Target, an FAD-binding FR-type domain-containing protein from an uncultured bacterium: MVLNKLTLSKITKLTHDVYELIFASADDFNVIPGQFVTFILPSWLRRAYSVAYQKWKTFEFIIKRLENWRWWSIEVCDLEVWCEISYIWPVWNFLLSDSEASKLFIWTWTWFAPLYFQIKAALEKWSKEKMRLIFWIRREEDIFYENELKKLKNDYTNFDYLLFLSREDTFKYRKWYVTDFLRSENIFNYHEYYICWSAQMVVDARSRLDKLWINKEKIFFEQY

Starting minibinder: MSFDFDSNYFIFIRIDPGGRKVEVEVEGDDEDEEFARELEEYLSGLSPEELRAFIRILLSRAQ

Structure prediction before any mutation:
Amino acid sequence: MVLNKLTLSKITKLTHDVYELIFASADDFNVIPGQFVTFILPSWLRRAYSVAYQKWKTFEFIIKRLENWRWWSIEVCDLEVWCEISYIWPVWNFLLSDSEASKLFIWTWTWFAPLYFQIKAALEKWSKEKMRLIFWIRREEDIFYENELKKLKNDYTNFDYLLFLSREDTFKYRKWYVTDFLRSENIFNYHEYYICWSAQMVVDARSRLDKLWINKEKIFFEQY
Amino acid sequence: MSFDFDSNYFIFIRIDPGGRKVEVEVEGDDEDEEFARELEEYLSGLSPEELRAFIRILLSRAQ
Repeated sequence: MVLNKLTLSKITKLTHDVYELIFASADDFNVIPGQFVTFILPSWLRRAYSVAYQKWKTFEFIIKRLENWRWWSIEVCDLEVWCEISYIWPVWNFLLSDSEASKLFIWTWTWFAPLYFQIKAALEKWSKEKMRLIFWIRREEDIFYENELKKLKNDYTNFDYLLFLSREDTFKYRKWYVTDFLRSENIFNYHEYYICWSAQMVVDARSRLDKLWINKEKIFFEQY
Repeated sequence: MSFDFDSNYFIFIRIDPGGRKVEVEVEGDDEDEEFARELEEYLSGLSPEELRAFIRILLSRAQ
């Protein structure tokens, strides 16, 4: 059985640690932004990566090179141009629903590209549901694709975004803007919530929810 | 606290509190998938109000 192959055609450094990898396939197949493709690396390790974009037989991936985490991101980001890797067909999907339900996206920037292309595709098909993106990034120098977001906001009245810098407080990206948004209770005016977050932050949020439940029981007990 | 691109991996969560639907996906290996299934089961057991509280806590920690 012949495994499907991808050939690395281009690597572009987008930031100090984020890379755009463009692969070409000889095979005819379609993926959509947000589908996962599993690479079989030269080390024979298998790693799933989200497809950011496909155009004809080319496939774009946005990958953060993590030096202090499982070495796969180093191996994939250090591939030589024109090398071939094997891949496994998409197994997992994280896609926007095709409903007209209002959508709030709560997103960290490393995995922004698959989301951006899904939102763009939906807006270009004239989806009318309200879509709001709250997007976190470390520093202003790490921003990419903001001109693309501005264009979507200008072209589509049902789309808006708020970009927040987690490690800076600049005139353009004041930290208190997110605090004001949270206090307005506007976050609960949406039907669907799409979240891309670090695992550690998700575990922390679960722990705090459990703690909040314990406090509610204590307060109830003390009132009687 | 800061969000940091140095985190080990990212989790993708879709929540519909009104319909009590939760989907969790992760980029990673088989151990990461096991964590995603456990998280999905946990969140799927929450009431709509608890799901909204989870979202609020997530956002409050982003500051």

The site comprises target strands around Ile106 and Glu192 to Ser198, helical stretches around Leu182 and Ala199 to Trp213, and nearby loops. The binder meets it with its first strand and two helices. Below, residues numbered above 63 are the target's and the rest are the binder's. All structures and binding effects are computed and would need confirming by experiment.

## Step 1

Putting glutamate in place of Ile13, tyrosine in place of Asp16, alanine in place of Glu27 and tyrosine in place of Leu58 is likely a large setback. The variant has no reliable pose. Leu58 originally nestles among Ile195, Trp197, Val202 and Ala205, where tyrosine may be too bulky, though any of the changes could be responsible.

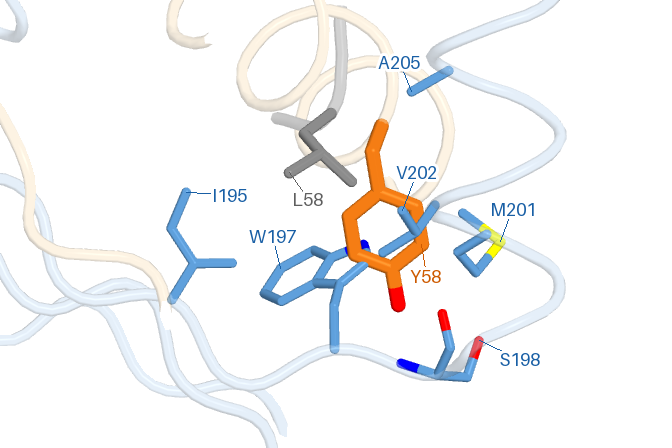
Tyrosine in place of Leu58, overlaid on the earlier pose near Ile195, Trp197 and Val202, with the old side chain gray, the new orange and the target blue. Only one of the repeated predictions is pictured each time, with dashes for its possible hydrogen bonds; the text counts only contacts that most of the models share.

## Step 2

Arginine in place of Phe5, tyrosine in place of Phe10, proline in place of Ile15 and methionine in place of Tyr42 are together predicted to weaken binding. Tyr10 reaches an aromatic cluster including Trp92, Phe94 and Trp107. However, position 5 leaves Trp109 and Arg138, and Met42 lacks tyrosine's hydrogen bond to Asp210, losses that may outweigh the gain.

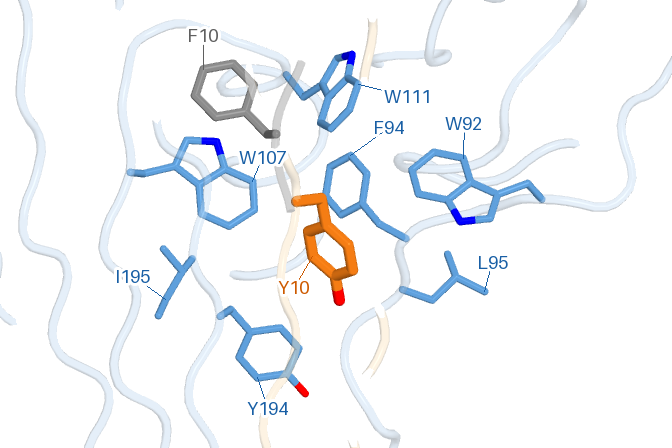
Tyrosine in place of Phe10 near Trp92, Phe94 and Trp107, with the old binder overlaid on the new pose.

## Step 3

Lysine in place of Asp6, methionine in place of Ile13, valine in place of Ile15 and leucine in place of Ala62 leave the modelled hold much looser. Met13 and Val15 form backbone hydrogen bonds with Tyr193 and His191, and Leu62 reaches Phe164. Leu59 loses Trp136, possibly through crowding, but the contacts hardly explain so large a decline.

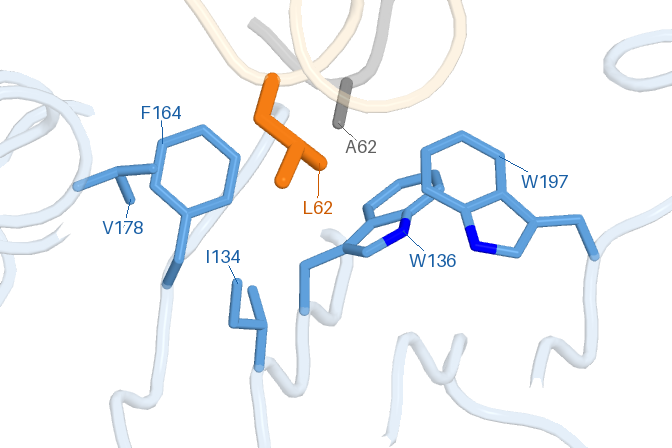
Leucine in place of Ala62, near Trp136, Phe164 and Trp197.

## Step 4

Introducing arginine in place of Ile13, aspartate in place of Glu27, methionine in place of Leu59 and glutamine in place of Arg61 is a large predicted loss for binding. No dependable pose emerges. Glutamine cannot retain Arg61's salt bridge to Asp204, and Arg13 would bring charge near Tyr193 and Ile195; either could contribute.

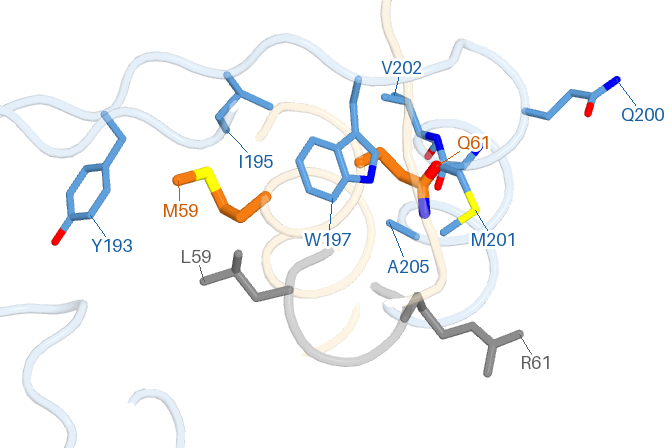
Methionine in place of Leu59 and glutamine in place of Arg61, overlaid on the earlier pose with Ile195, Trp197 and Met201.

## Step 5

The variant with methionine in place of Ile11, tyrosine in place of Phe12, lysine in place of Asp16 and phenylalanine in place of Ala53 is expected to bind more weakly than the best design so far. Met11 gains a backbone hydrogen bond with Trp197, Tyr12 enters the aromatic cluster, and Lys16 pairs with Glu192. These apparent gains leave the result unexplained.

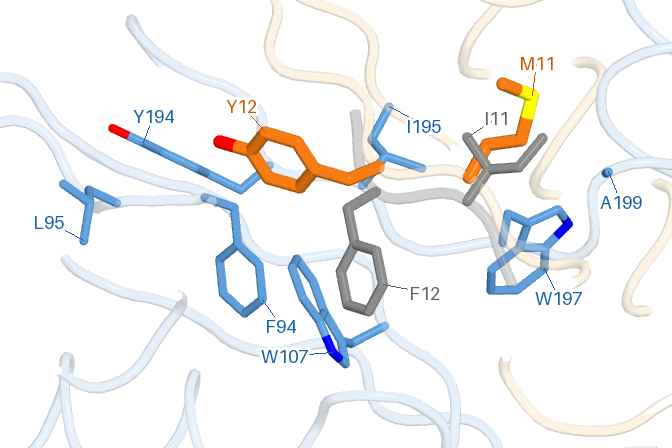
Tyrosine in place of Phe12 and methionine in place of Ile11, near Phe94, Trp107 and Trp197.

## Step 6

Methionine in place of Gly28, tyrosine in place of Glu33, arginine in place of Leu59 and valine in place of Ala62 are likely a major setback. The binder cannot be placed with confidence. Leu59 occupies a greasy pocket lined by Ile106, Trp136, Leu182 and Ile187, so burying a charge there is one plausible cause.

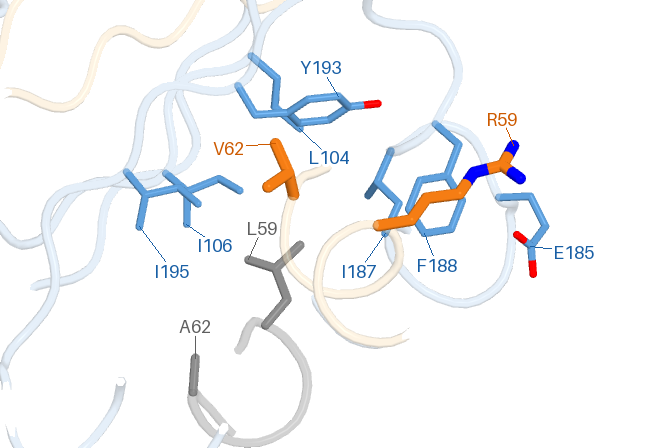
Arginine in place of Leu59 and valine in place of Ala62, overlaid on the earlier pose with Ile106, Ile187 and Tyr193.

## Step 7

Proline in place of Asp4, phenylalanine in place of Tyr9, tryptophan in place of Tyr42 and arginine in place of Glu50 are predicted to strengthen binding, and all four are carried forward. The pose shifts. Phe9 still touches Ala199 and adds a backbone hydrogen bond with Trp197. Trp42 gives up the bond to Asp210 but spans Arg206 and Leu209, while Arg50 rests against Trp213. Strand pairing and broader packing may share the credit.

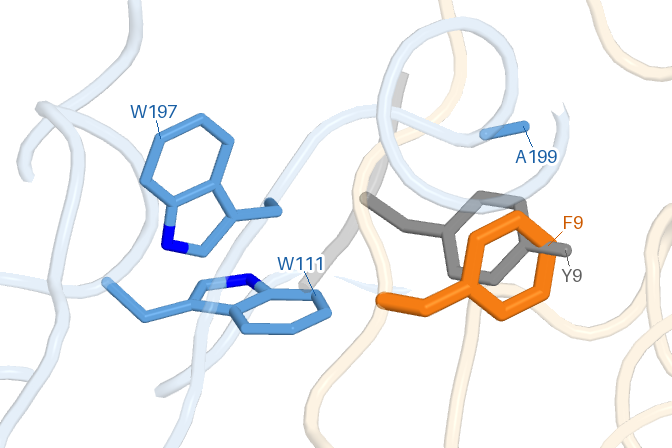
Phenylalanine in place of Tyr9 near Trp197 and Ala199, with the old binder overlaid on the new pose.

## Step 8

Aspartate in place of Asn8, valine in place of Ile11, isoleucine in place of Phe12 and leucine in place of Ile57 leave the computed hold far looser than in the best design so far. Asp8 loses asparagine's hydrogen bond to Thr110 and its contact with Trp197. Position 11 switches backbone partner from Ile195 to Trp197, suggesting that the strand slips out of register.

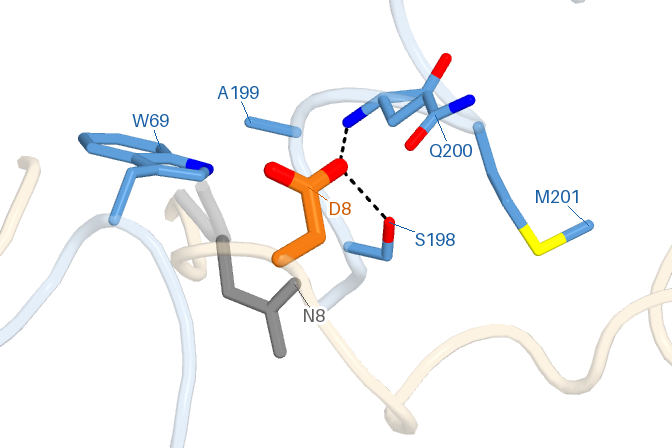
Aspartate in place of Asn8 near Trp69, Ser198 and Ala199, with the old binder overlaid on the new pose.

## Step 9

Tyrosine in place of both Phe35 and Leu39, histidine in place of Arg56 and glutamate in place of Leu58 amount to a heavy predicted loss for binding. Position 35 lets go of Ala199 and Val203. Glu58 forms a salt bridge with Arg208 but abandons Ile195, probably a poor trade on this nonpolar surface.

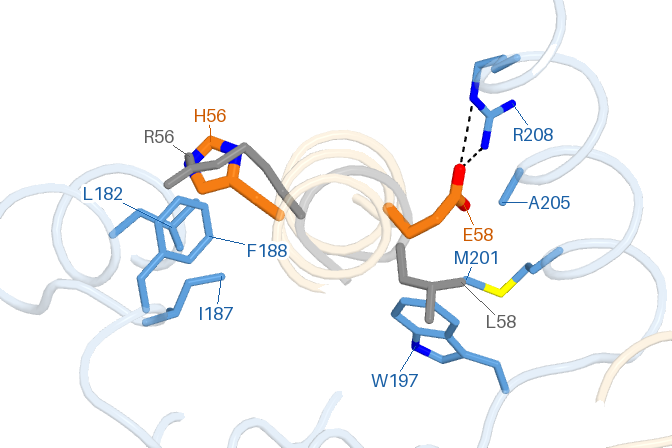
Glutamate in place of Leu58 and histidine in place of Arg56, near Ile187, Trp197 and Arg208.

## Step 10

With asparagine in place of Phe12, isoleucine in place of Arg14, tyrosine in place of Trp42 and tyrosine in place of Leu59, the variant will presumably bind much more weakly. Tyr42 recovers the hydrogen bond to Asp210 but loses Leu209. Ile14 forfeits the salt bridge to Glu192, and Tyr59 no longer touches Ile106, perhaps fitting the pocket poorly.

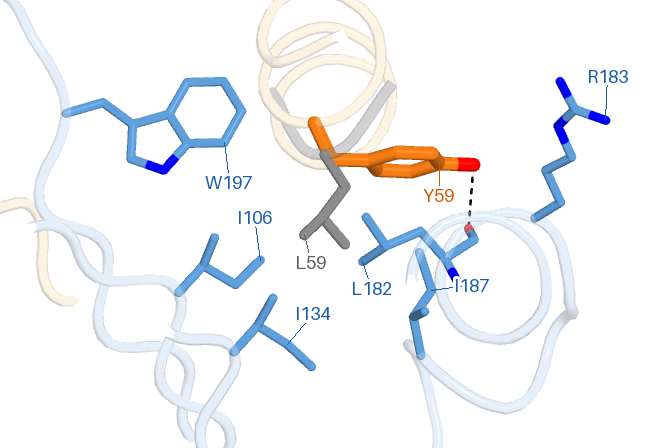
Tyrosine in place of Leu59, near Ile106, Leu182 and Ile187.

## Step 11

Alanine in place of Arg56, leucine in place of Ile57, methionine in place of Leu59 and glycine in place of Ala62 are likely an improvement, and this becomes the best design so far. Met59 keeps Ile106 and Leu182, trading Ile187 for Ile134 and Phe181, while Leu57's backbone hydrogen-bonds to Arg208. Ala56 and Gly62 shed contacts, but their small size may let the helix settle. Met59 and Leu57 also appeared in unfavorable variants, so context evidently matters.

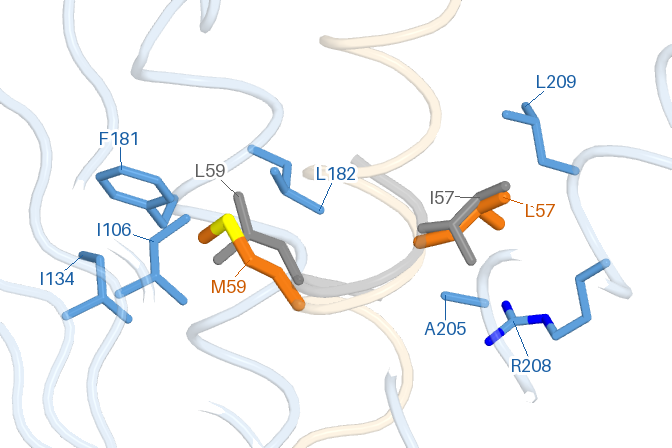
Methionine in place of Leu59 and leucine in place of Ile57, near Ile134, Phe181 and Arg208.

## Step 12

Valine in place of Phe9, tryptophan in place of Glu49, phenylalanine in place of Met59 and glutamine in place of Ser60 are predicted to weaken binding. The pose moves, with position 9 pairing with Ala199 instead of Trp197, again suggesting a slipped strand. Phe59 loses Phe181 and Leu182, and Gln60 lacks serine's hydrogen bond to Arg208.

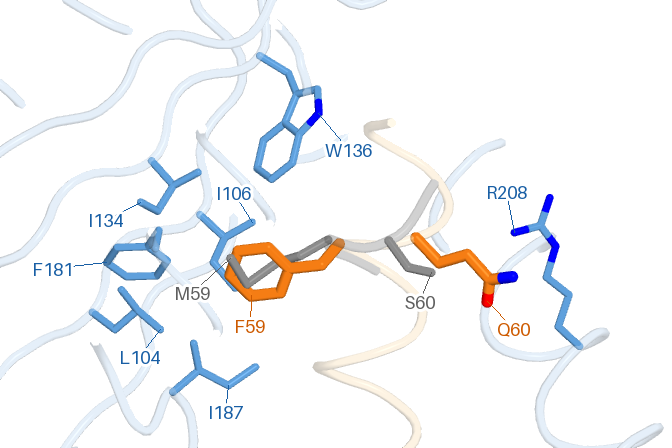
Phenylalanine in place of Met59 and glutamine in place of Ser60, near Ile134, Phe181 and Arg208.

## Step 13

Aspartate in place of Asn8, asparagine in place of Phe9, leucine in place of Phe54 and asparagine in place of Ser60 greatly loosen the predicted hold. The binder shifts, Asp8 loses the hydrogen bonds to Thr110 and Ser198, and Phe10 leaves Phe94 and Trp107. Leu54 also leaves Val202 and Ala205. Both Asp8 variants disturb the strand pairing, hinting that asparagine helps anchor it.

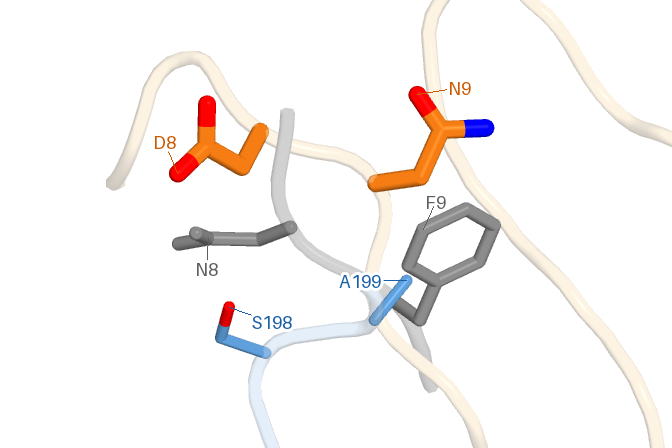
Aspartate in place of Asn8 and asparagine in place of Phe9 near Ser198 and Ala199, with the old binder overlaid on the new pose.

## Step 14

Lysine in place of Arg14, leucine in place of Ile15, arginine in place of Gly62 and glutamate in place of Gln63 bring a large computed loss for binding. Lys14 touches Glu192 without a salt bridge. Gln63 had lain against Thr108, Trp136 and Trp197 and hydrogen-bonded to Ser166 and Ser198, whereas Glu63 merely brushes Ser166. Bulk and charge may dislodge the binder's tail.

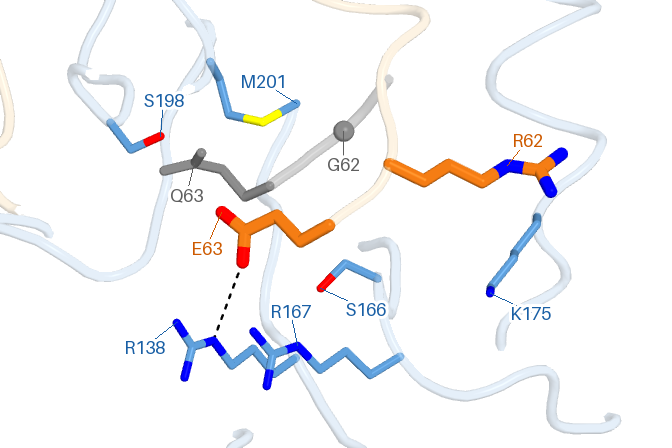
Glutamate in place of Gln63 and arginine in place of Gly62 near Ser166, Ser198 and Met201, with the old binder overlaid on the new pose.

## Step 15

The variant carrying tryptophan in place of Phe12, leucine in place of Phe54, methionine in place of Ile55 and alanine in place of Leu57 is expected to bind far more weakly than the best design so far. Trp12 gains a hydrogen bond to Tyr194, but Leu54 loses Val202, Met55 loses Ile187, and Ala57 stops packing against Arg208 and Leu209. Leu58 also leaves Ile195 and Val202, suggesting a poorly seated helix.

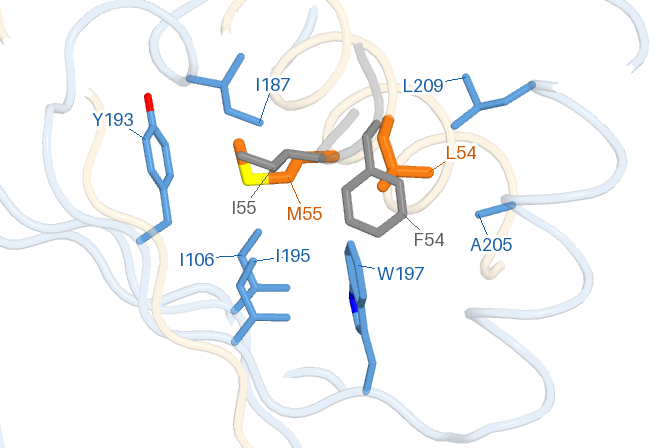
Methionine in place of Ile55 and leucine in place of Phe54, near Ile187, Trp197 and Ala205.

## Final design and target preferences

The best design overall combines the changes from steps 7 and 11. It has a confidently modelled interface and is predicted to bind better than the start.

Final sequence: MSFPFDSNFFIFIRIDPGGRKVEVEVEGDDEDEEFARELEEWLSGLSPERLRAFIALLMSRGQ

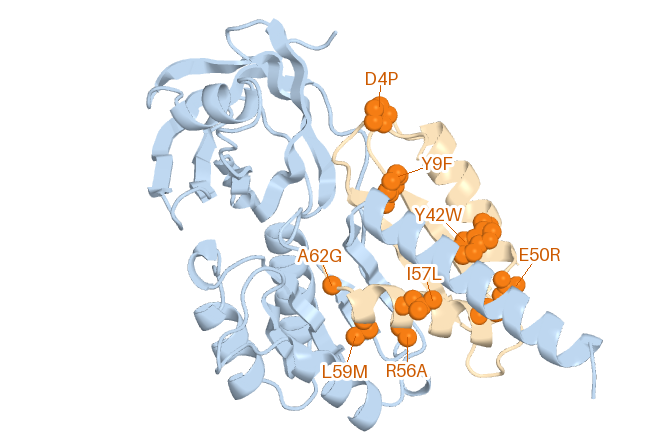
The final complex, with the target pale blue, the binder pale orange and side chains that differ from the start as orange spheres.

Because changes always came in groups, individual preferences remain inferences. The predictions favor a strand whose residues 9, 11, 13 and 15 pair with the backbone of Trp197, Ile195, Tyr193 and His191. Along it, they favor Asn8 for hydrogen bonding, phenylalanine at 9, 10 and 12 for packing, and Arg14 opposite Glu192.

On the helices, they favor hydrophobic Phe35, Trp42, Phe54, Ile55, Leu57 and Leu58, with a flexible, nonpolar methionine at 59 and a small residue at 62. Ser60, Arg61 and Gln63 supply polar links to Arg208, Asp204 and Ser198, respectively. The predictions disfavor charged or aromatic residues at 58 and 59, charge at 13, bulk at 62, acids at 8 and 63, and combinations that pull the strand out of this register.